# Side-chain replacements in a nanobody against a bacterial protein

The target is a bacterial carboxymuconolactone decarboxylase-like domain-containing protein.

Target sequence: MAAERLNINEIDPQAFQPMYAMEKYIHGGTLGEDLLALVKIRASQINGCAYCLDMHGREAREAGVDNRRLDVLAGWREATALFSPRELAALALTEAVTMISAGGVPDDVWNDAAAQFPGTEMPLLLMAISAINVWNRLAVTTHQTLPNMPAAV

Starting nanobody, numbered sequentially along the chain: EVQLVESGGRLVRTGGSLRLSCAASGFDIFLARMGWFRQAPGKEREVVAAIRARLGTTWHADFVKGRFTISRDNAKNTVYLQMNSLKPEDTAVYYCAAELYGRPYGDFHYWGQGTQVTVSS

The predicted pose of the binder on its target:
């Protein structure tokens, strides 16, 4: 296991405060915990963030996302019958925003998301995708450690 | 600065009831997993109950199941432990603890000072 390069919270406990404000906004909104978990997991799969996958997998199960949907999430484009149109639009937007340097966000991806997430929901979704990408970058860059602990709480 | 302040510990008779409170400041419990732990003299600290404040989902250790209930009030930034049917073996210092985002699951890294619960025969 690669050694952790930097424990940000230990060195500067204030560093995560802006991120906690973003999380408060995101999770205080109307998107639903199950949808947010799918978004966070999909971004974390693309970015290879094991720490974030461990955390958000547990959160998804707590929010009622069944294991079959989680098992196939990385291949969601081949399993569209398992996801609602709203979830499909969110997943497509998540991929496009996460890989934004590869070609931006195509108009069809945007239009589908805009149809499913009207009004204040689109800012919530964009901020959720952005925030998980920040967490992914911080965790992967620093080799943030997964705990070696028994499942209990 | 993160602070957790427990209150409500006291002497009670076997079979009695007691409610502990943990007031949190310096962070929003909405973003945290909160836990109650206890430590009896000469024993290791053990987890009693935990709650994901955002979702309201709870976990209770088998030795307290049916007797103790963890709960929270997000508006007051406070976590509670309702303790019923108390036994002498529940005598311990009870600690509130918090696990914030950015640390592994189950790695509680903020702790209160503790509150003493004593259950007499």
């Amino acid at each position: 296991m690669a050694a952790e390069r930097l424990n940000i919270n230990e060195i500067d406990p204030q560093a995560f405060q802006p991120m906690y404000a973003m999380e408060k906004y995101i999770h205080g909104g109307t998107l639903g915990e199950d949808l947010l978990a799918l978004v966070k997991i999909r971004a974390s799969q693309i970015n290879g963030c094991a720490y974030c996958l461990d955390m958000h997998g547990r959160e998804a199960r707590e929010a009622g996302v069944d294991n079959r949907r989680l098992d196939v999430l990385a291949g969601w484009r081949e399993a569209t019958a398992l996801f609602s149109p709203r979830e499909l639009a969110a997943l497509a937007l998540t991929e496009a925003v996460t890989m934004i340097s590869a070609g931006g966000v195509p108009d069809d991806v945007w239009n589908d998301a805009a149809a499913q997430f009207p009004g204040t929901e689109m800012p919530l979704l964009l901020m959720a995708i952005s925030a998980i990408n920040v967490w992914n970058r911080l965790a992967v860059t620093t080799h943030q450690t997964l705990p070696n602990m028994p499942a209990a709480v | 600065e993160v602070q957790l302040v427990e209150s409500g510990g006291r002497l009670v008779r076997t079979g009695g009831s007691l409610r502990l409170s943990c007031a949190a400041s310096g962070f929003d419990i909405f973003l945290a997993r909160m836990g109650w732990f206890r430590q009896a003299p000469g024993k290791e600290r053990e987890v009693v109950a935990a709650i994901r404040a955002r979702l309201g989902t709870t976990w209770h250790a088998d030795f307290v199941k049916g007797r103790f209930t963890i709960s929270r009030d997000n508006a007051k930034n406070t976590v509670y432990l309702q303790m019923n049917s108390l036994k002498p073996e529940d005598t311990a210092v009870y600690y509130c603890a918090a696990e914030l985002y950015g640390r592994p699951y189950g790695d509680f890294h903020y702790w209160g000072q503790g509150t003493q619960v004593t259950v007499s025969s």

All structures and binding effects here are computed rather than measured, and may be mistaken.

## L100V and Y105N

What happens when two side chains in the binder's CDR3 loop shrink?

Prediction: The candidate underperforms the starting design, which remains the reference. Binder L100 only grazes target Y20, whereas Y105 rests against target R58 and M149. Losing that ring may matter, but the candidate cannot be placed reliably, and neither replacement is isolated.

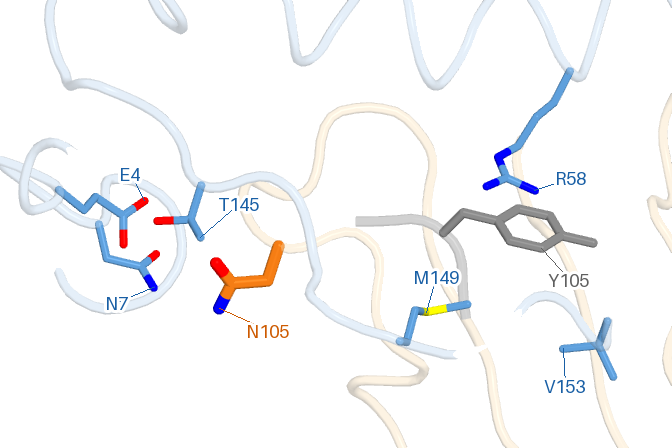
Y105N overlaid on the earlier pose near target R58 and M149, with the old side chain gray, the new one orange and target residues blue. Dashes in these pictures mark polar contacts in a single prediction; only those that persist from model to model count as bonds in the text.

## R54D and Y105W

How does a charge reversal in CDR2 fare alongside a larger CDR3 ring?

Prediction: Predicted binding is far weaker. In the reference, binder R54 forms salt bridges with target E33 and E59 and a hydrogen bond with H27. Aspartate would plausibly repel those glutamates, although the new pose is uncertain and tryptophan may contribute.

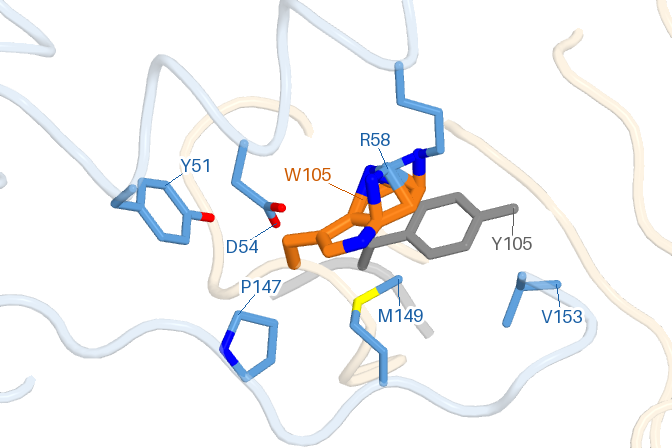
Y105W with target Y51, R58, P147 and M149.

## R33D and G102L

What follows from an acid in CDR1 and a leucine in CDR3?

Prediction: This pair is inferior by the score. Binder R33 originally brushes target V153, and the G102 backbone hydrogen-bonds to target Q144. Without a dependable new pose, the contacts leave the decline unexplained.

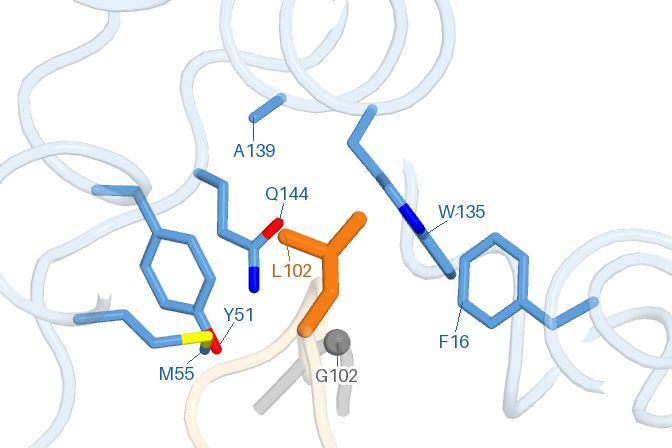
G102L with target Y51, M55, W135 and Q144.

## R54H

Can histidine stand in for arginine in CDR2?

Prediction: The replacement is predicted to be harmful. No trustworthy pose emerges, but histidine is shorter and mostly neutral, so it probably cannot reproduce arginine's salt bridges to target E33 and E59.

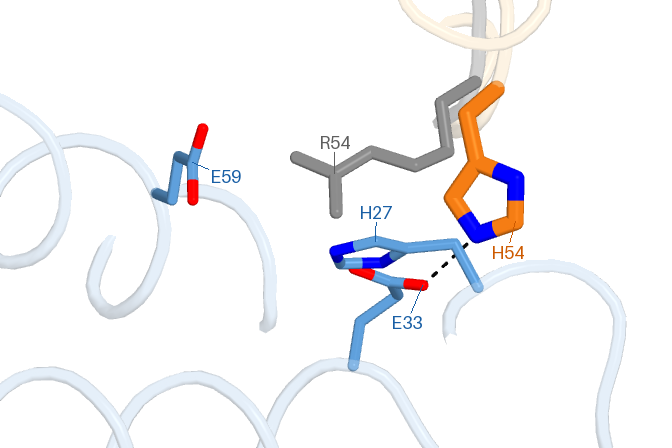
R54H with target H27, E33 and E59.

## G102M and Y105G

What if CDR3 gains a side chain at one position and loses one at another?

Prediction: The candidate outperforms the reference in silico and takes its place. Binder M102 keeps the backbone bond to target Q144 and now nestles against Y51, M55 and W135, a hydrophobic patch suited to flexible methionine. Binder G105 gives up tyrosine's contacts with target R58 and M149, while Y101 gains a hydrogen bond to target K40. Filling the patch may explain the gain, though either replacement could contribute.

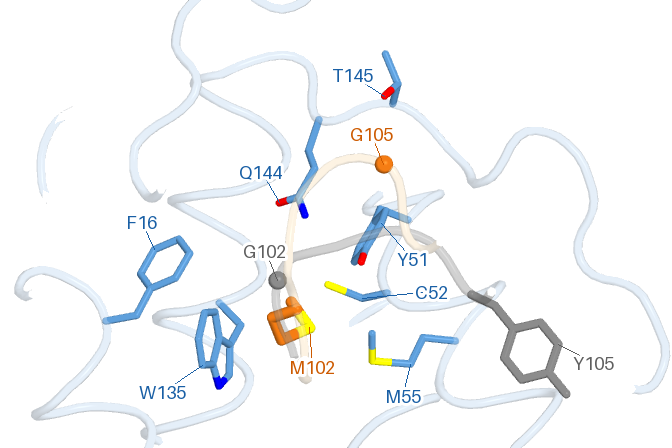
G102M and Y105G with target Y51, M55, W135, Q144 and T145.

## F30L

Does it matter whether this hydrophobic CDR1 residue is aromatic?

Prediction: Predicted binding is much weaker with leucine. Binder F30 lies against target H27, while L30 finds no lasting partner. Hydrogen bonds from binder T57 to target E62 and from binder Y101 to target K40 also disappear, despite added CDR3 packing. The flat ring may help seat the whole binder.

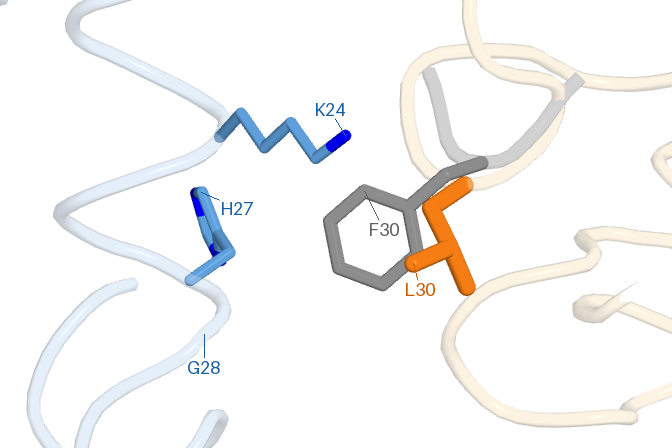
F30L with target K24, H27 and G28.

## E99F and R103W

How does CDR3 respond when two charged residues become aromatic?

Prediction: The pair is superior by the score and enters the reference. Unlike the unengaged glutamate, binder F99 meets target P147 and M149, nonpolar partners that suit a phenyl ring. Binder W103 retains arginine's contact with target N9 and backbone bond to Y51, adding a backbone bond to Q144. Elsewhere, binder R33 gains a salt bridge to target E62. The benefit belongs to the pair together.

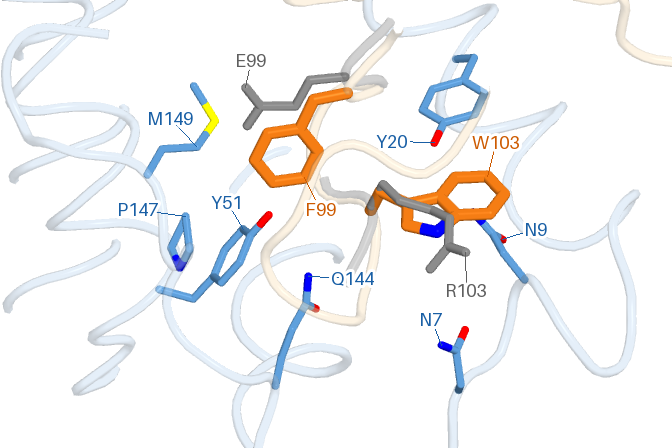
E99F and R103W with target N9, Y51, Q144, P147 and M149.

## R33T

What does exchanging a long, charged CDR1 residue for threonine do?

Prediction: It is predicted to be helpful and is carried forward. The binder surrenders arginine's salt bridge to target E62 and contact with V153, and T33 settles against target M149. Binder L55, W59 and W103 gain packing against target E59, P150 and Y20, respectively. A closer overall fit seems to outweigh the lost charge pair.

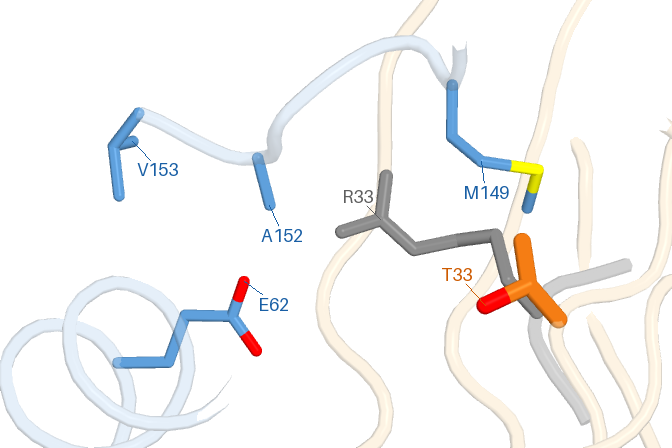
R33T with target E62, M149 and V153.

## F30P

Can proline's ring serve in place of phenylalanine's in CDR1?

Prediction: The candidate underperforms by a wide margin in silico. Contact with target H27 vanishes, and binder R52 and L55 lose their packing against target E59. Like leucine, proline lacks the aromatic face that this histidine appears to favor.

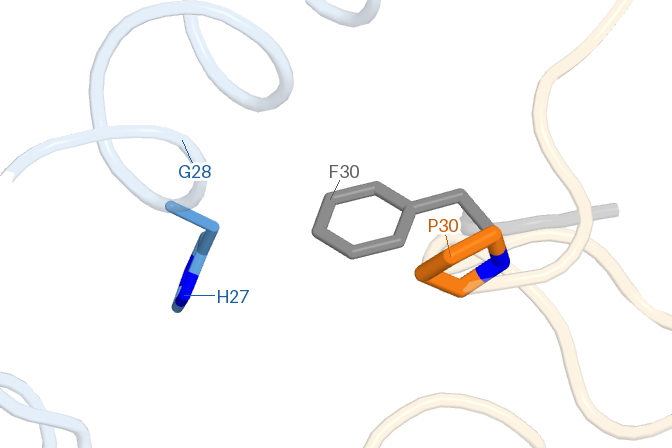
F30P with target H27 and G28.

## R52D and F99I

What comes of aspartate in CDR2 combined with isoleucine in CDR3?

Prediction: Together they are predicted to be very harmful. Binder R52 forms salt bridges with target E59 and E62, whereas D52 puts negative charge beside E62. Binder I99 also loses the ring's hold on target P147 and M149. Both repulsion and lost packing probably contribute.

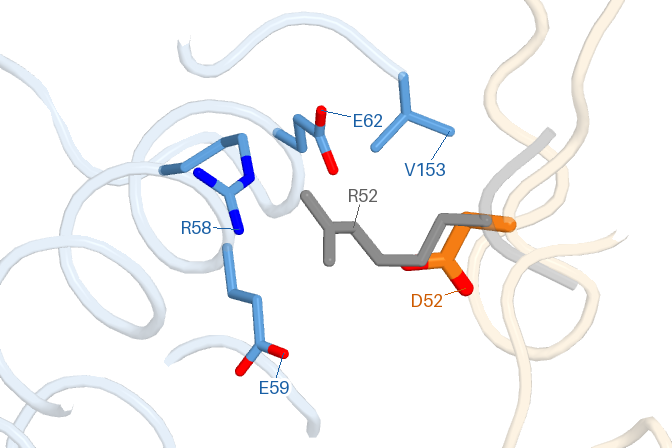
R52D with target R58, E59 and E62.

## F30T and W103Y

How do threonine in CDR1 and a smaller aromatic in CDR3 compare with the reference?

Prediction: The candidate is far inferior by the score. Binder T30 lets go of target H27. Binder Y103 hydrogen-bonds to target N9 but loses tryptophan's contact with Y20, and the salt bridge from binder R52 to target E59 breaks. The earlier results at position 30 make F30T a likely cause, leaving the effect of W103Y unresolved.

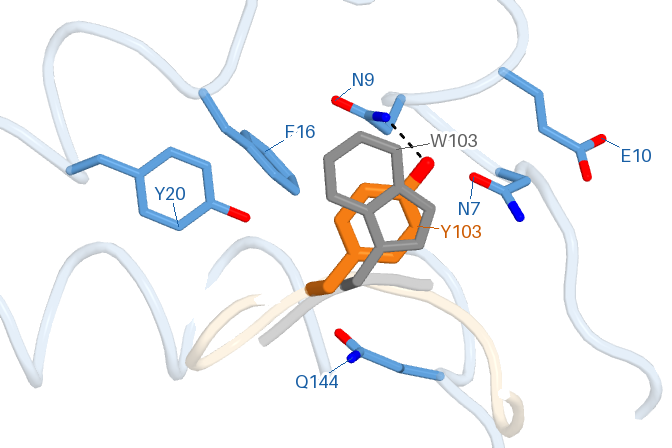
W103Y with target N9, F16, Y20 and Q144.

## P104E

What if a rigid CDR3 proline becomes a flexible acid?

Prediction: Predicted binding is weaker. Binder P104 fits against target N7, N9 and F16, while E104 instead offers a backbone hydrogen bond to target Y51. Binder Y101 trades its hydrogen bond to target H56 for one to E23, and binder R52 loses its salt bridge to target E59. Proline may supply both packing and loop shape.

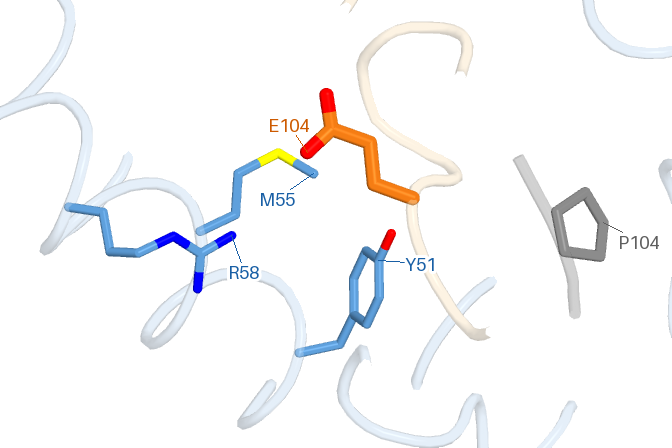
P104E, with the old binder overlaid on the new pose, near target Y51, M55 and R58.

## L31I and Y101M

What is the effect of isoleucine in CDR1 together with methionine in CDR3?

Prediction: The pair greatly underperforms in silico. Binder I31 keeps leucine's contact with target Y20 but loses E23. Binder M101 still touches target E23, M55 and W135, yet tyrosine's hydrogen bonds to target K40 and H56 are gone, as is its backbone bond to Y20. The missing hydroxyl is a plausible cause, though L31I may share responsibility.

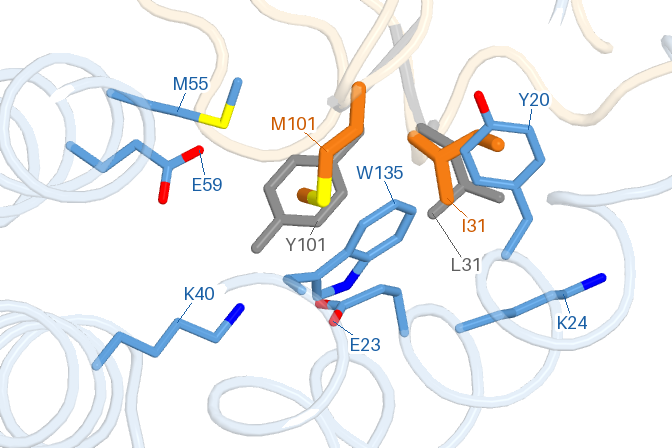
L31I and Y101M with target Y20, E23, K40, M55 and W135.

## D107G

Does removing an acidic CDR3 side chain change anything?

Prediction: The replacement is predicted to be harmless, leaving the result about level, and is not carried forward. Binder D107 only skims target N148, and glycine makes no persistent contact, so there seems little to lose locally. Binder W103 does lose its packing against target Y20, without evident cost.

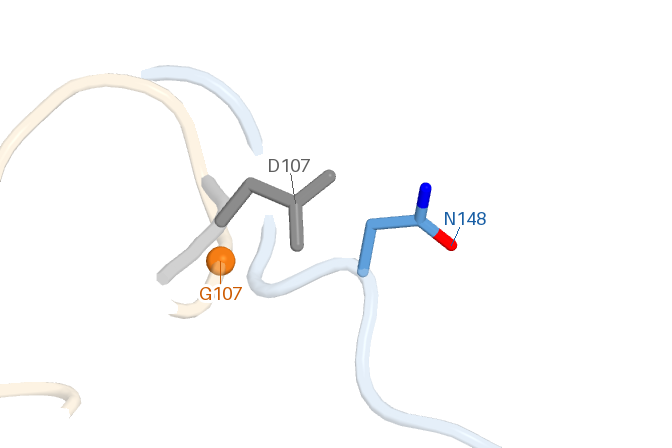
D107G with target N148.

## R54E and G105N

How does glutamate in CDR2 fare with asparagine in CDR3?

Prediction: Predicted binding is far weaker, and the pose is unreliable. Binder E54 would bring negative charge toward target E33 and E59, consistent with the other losses on replacing R54. Asparagine might also disturb the backbone bond that binder G105 makes to target E4 in the reference.

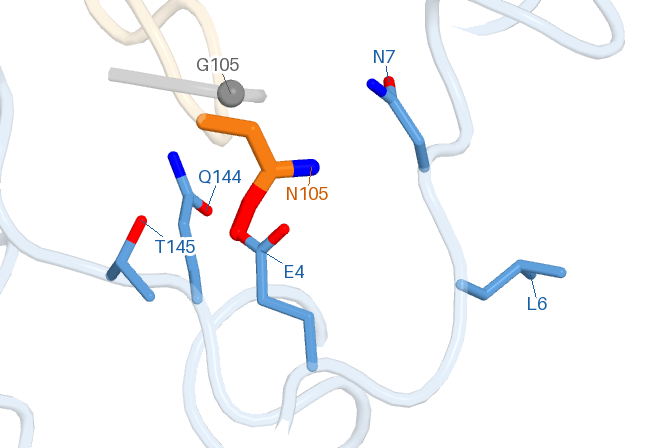
G105N with target E4, N7 and T145.

## T58W and F99E

What happens when CDR2 gains a tryptophan and CDR3 position 99 returns to glutamate?

Prediction: The candidate is inferior by the score. Binder T58 has no stable target partner, and W58 only just reaches target V153. Binder E99 keeps a glancing contact with target P147 in place of the ring's packing against P147 and M149, and binder T33 loses M149 too. This supports a role for F99 without isolating it.

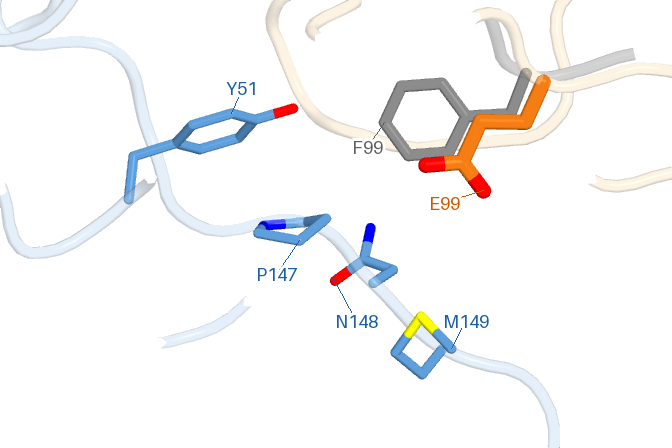
F99E with target P147, N148 and M149.

## What this target wants from a binder

The best design carries R33T, E99F, G102M, R103W and Y105G. It far outperforms the start in silico, with a confidently modelled interface.

Final sequence: EVQLVESGGRLVRTGGSLRLSCAASGFDIFLATMGWFRQAPGKEREVVAAIRARLGTTWHADFVKGRFTISRDNAKNTVYLQMNSLKPEDTAVYYCAAFLYMWPGGDFHYWGQGTQVTVSS

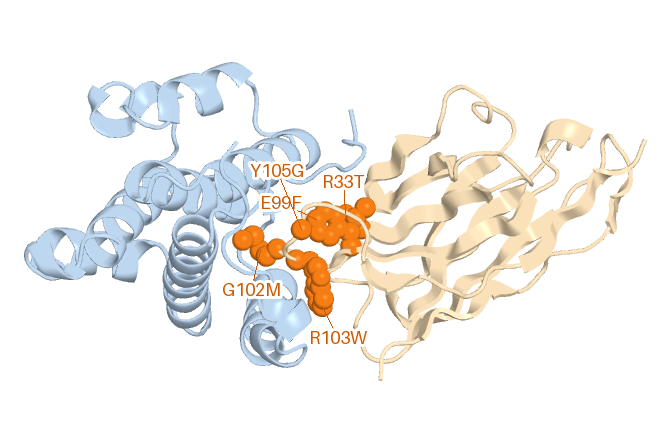
The final complex, with the target pale blue, the binder pale orange and side chains that differ from the start as orange spheres.

In CDR1, the predictions favor aromatic F30 against target H27 and compact T33 beside target M149. In CDR2, they favor long, positive R52 and R54 facing the target's acidic E33, E59 and E62.

In CDR3, they favor F99 on target P147 and M149, Y101 hydrogen-bonding to target K40 and H56, and hydrophobic M102 among target Y51, M55 and W135. Aromatic W103 and rigid P104 cover the area around target N9, followed by small G105. Apart from P104, these CDR3 preferences rest on paired replacements and are less certain.

The predictions argue against acids at binder positions 52, 54 and 104, histidine at 54, and giving up the aromatic ring at 30 or, more tentatively, at 99 and 101.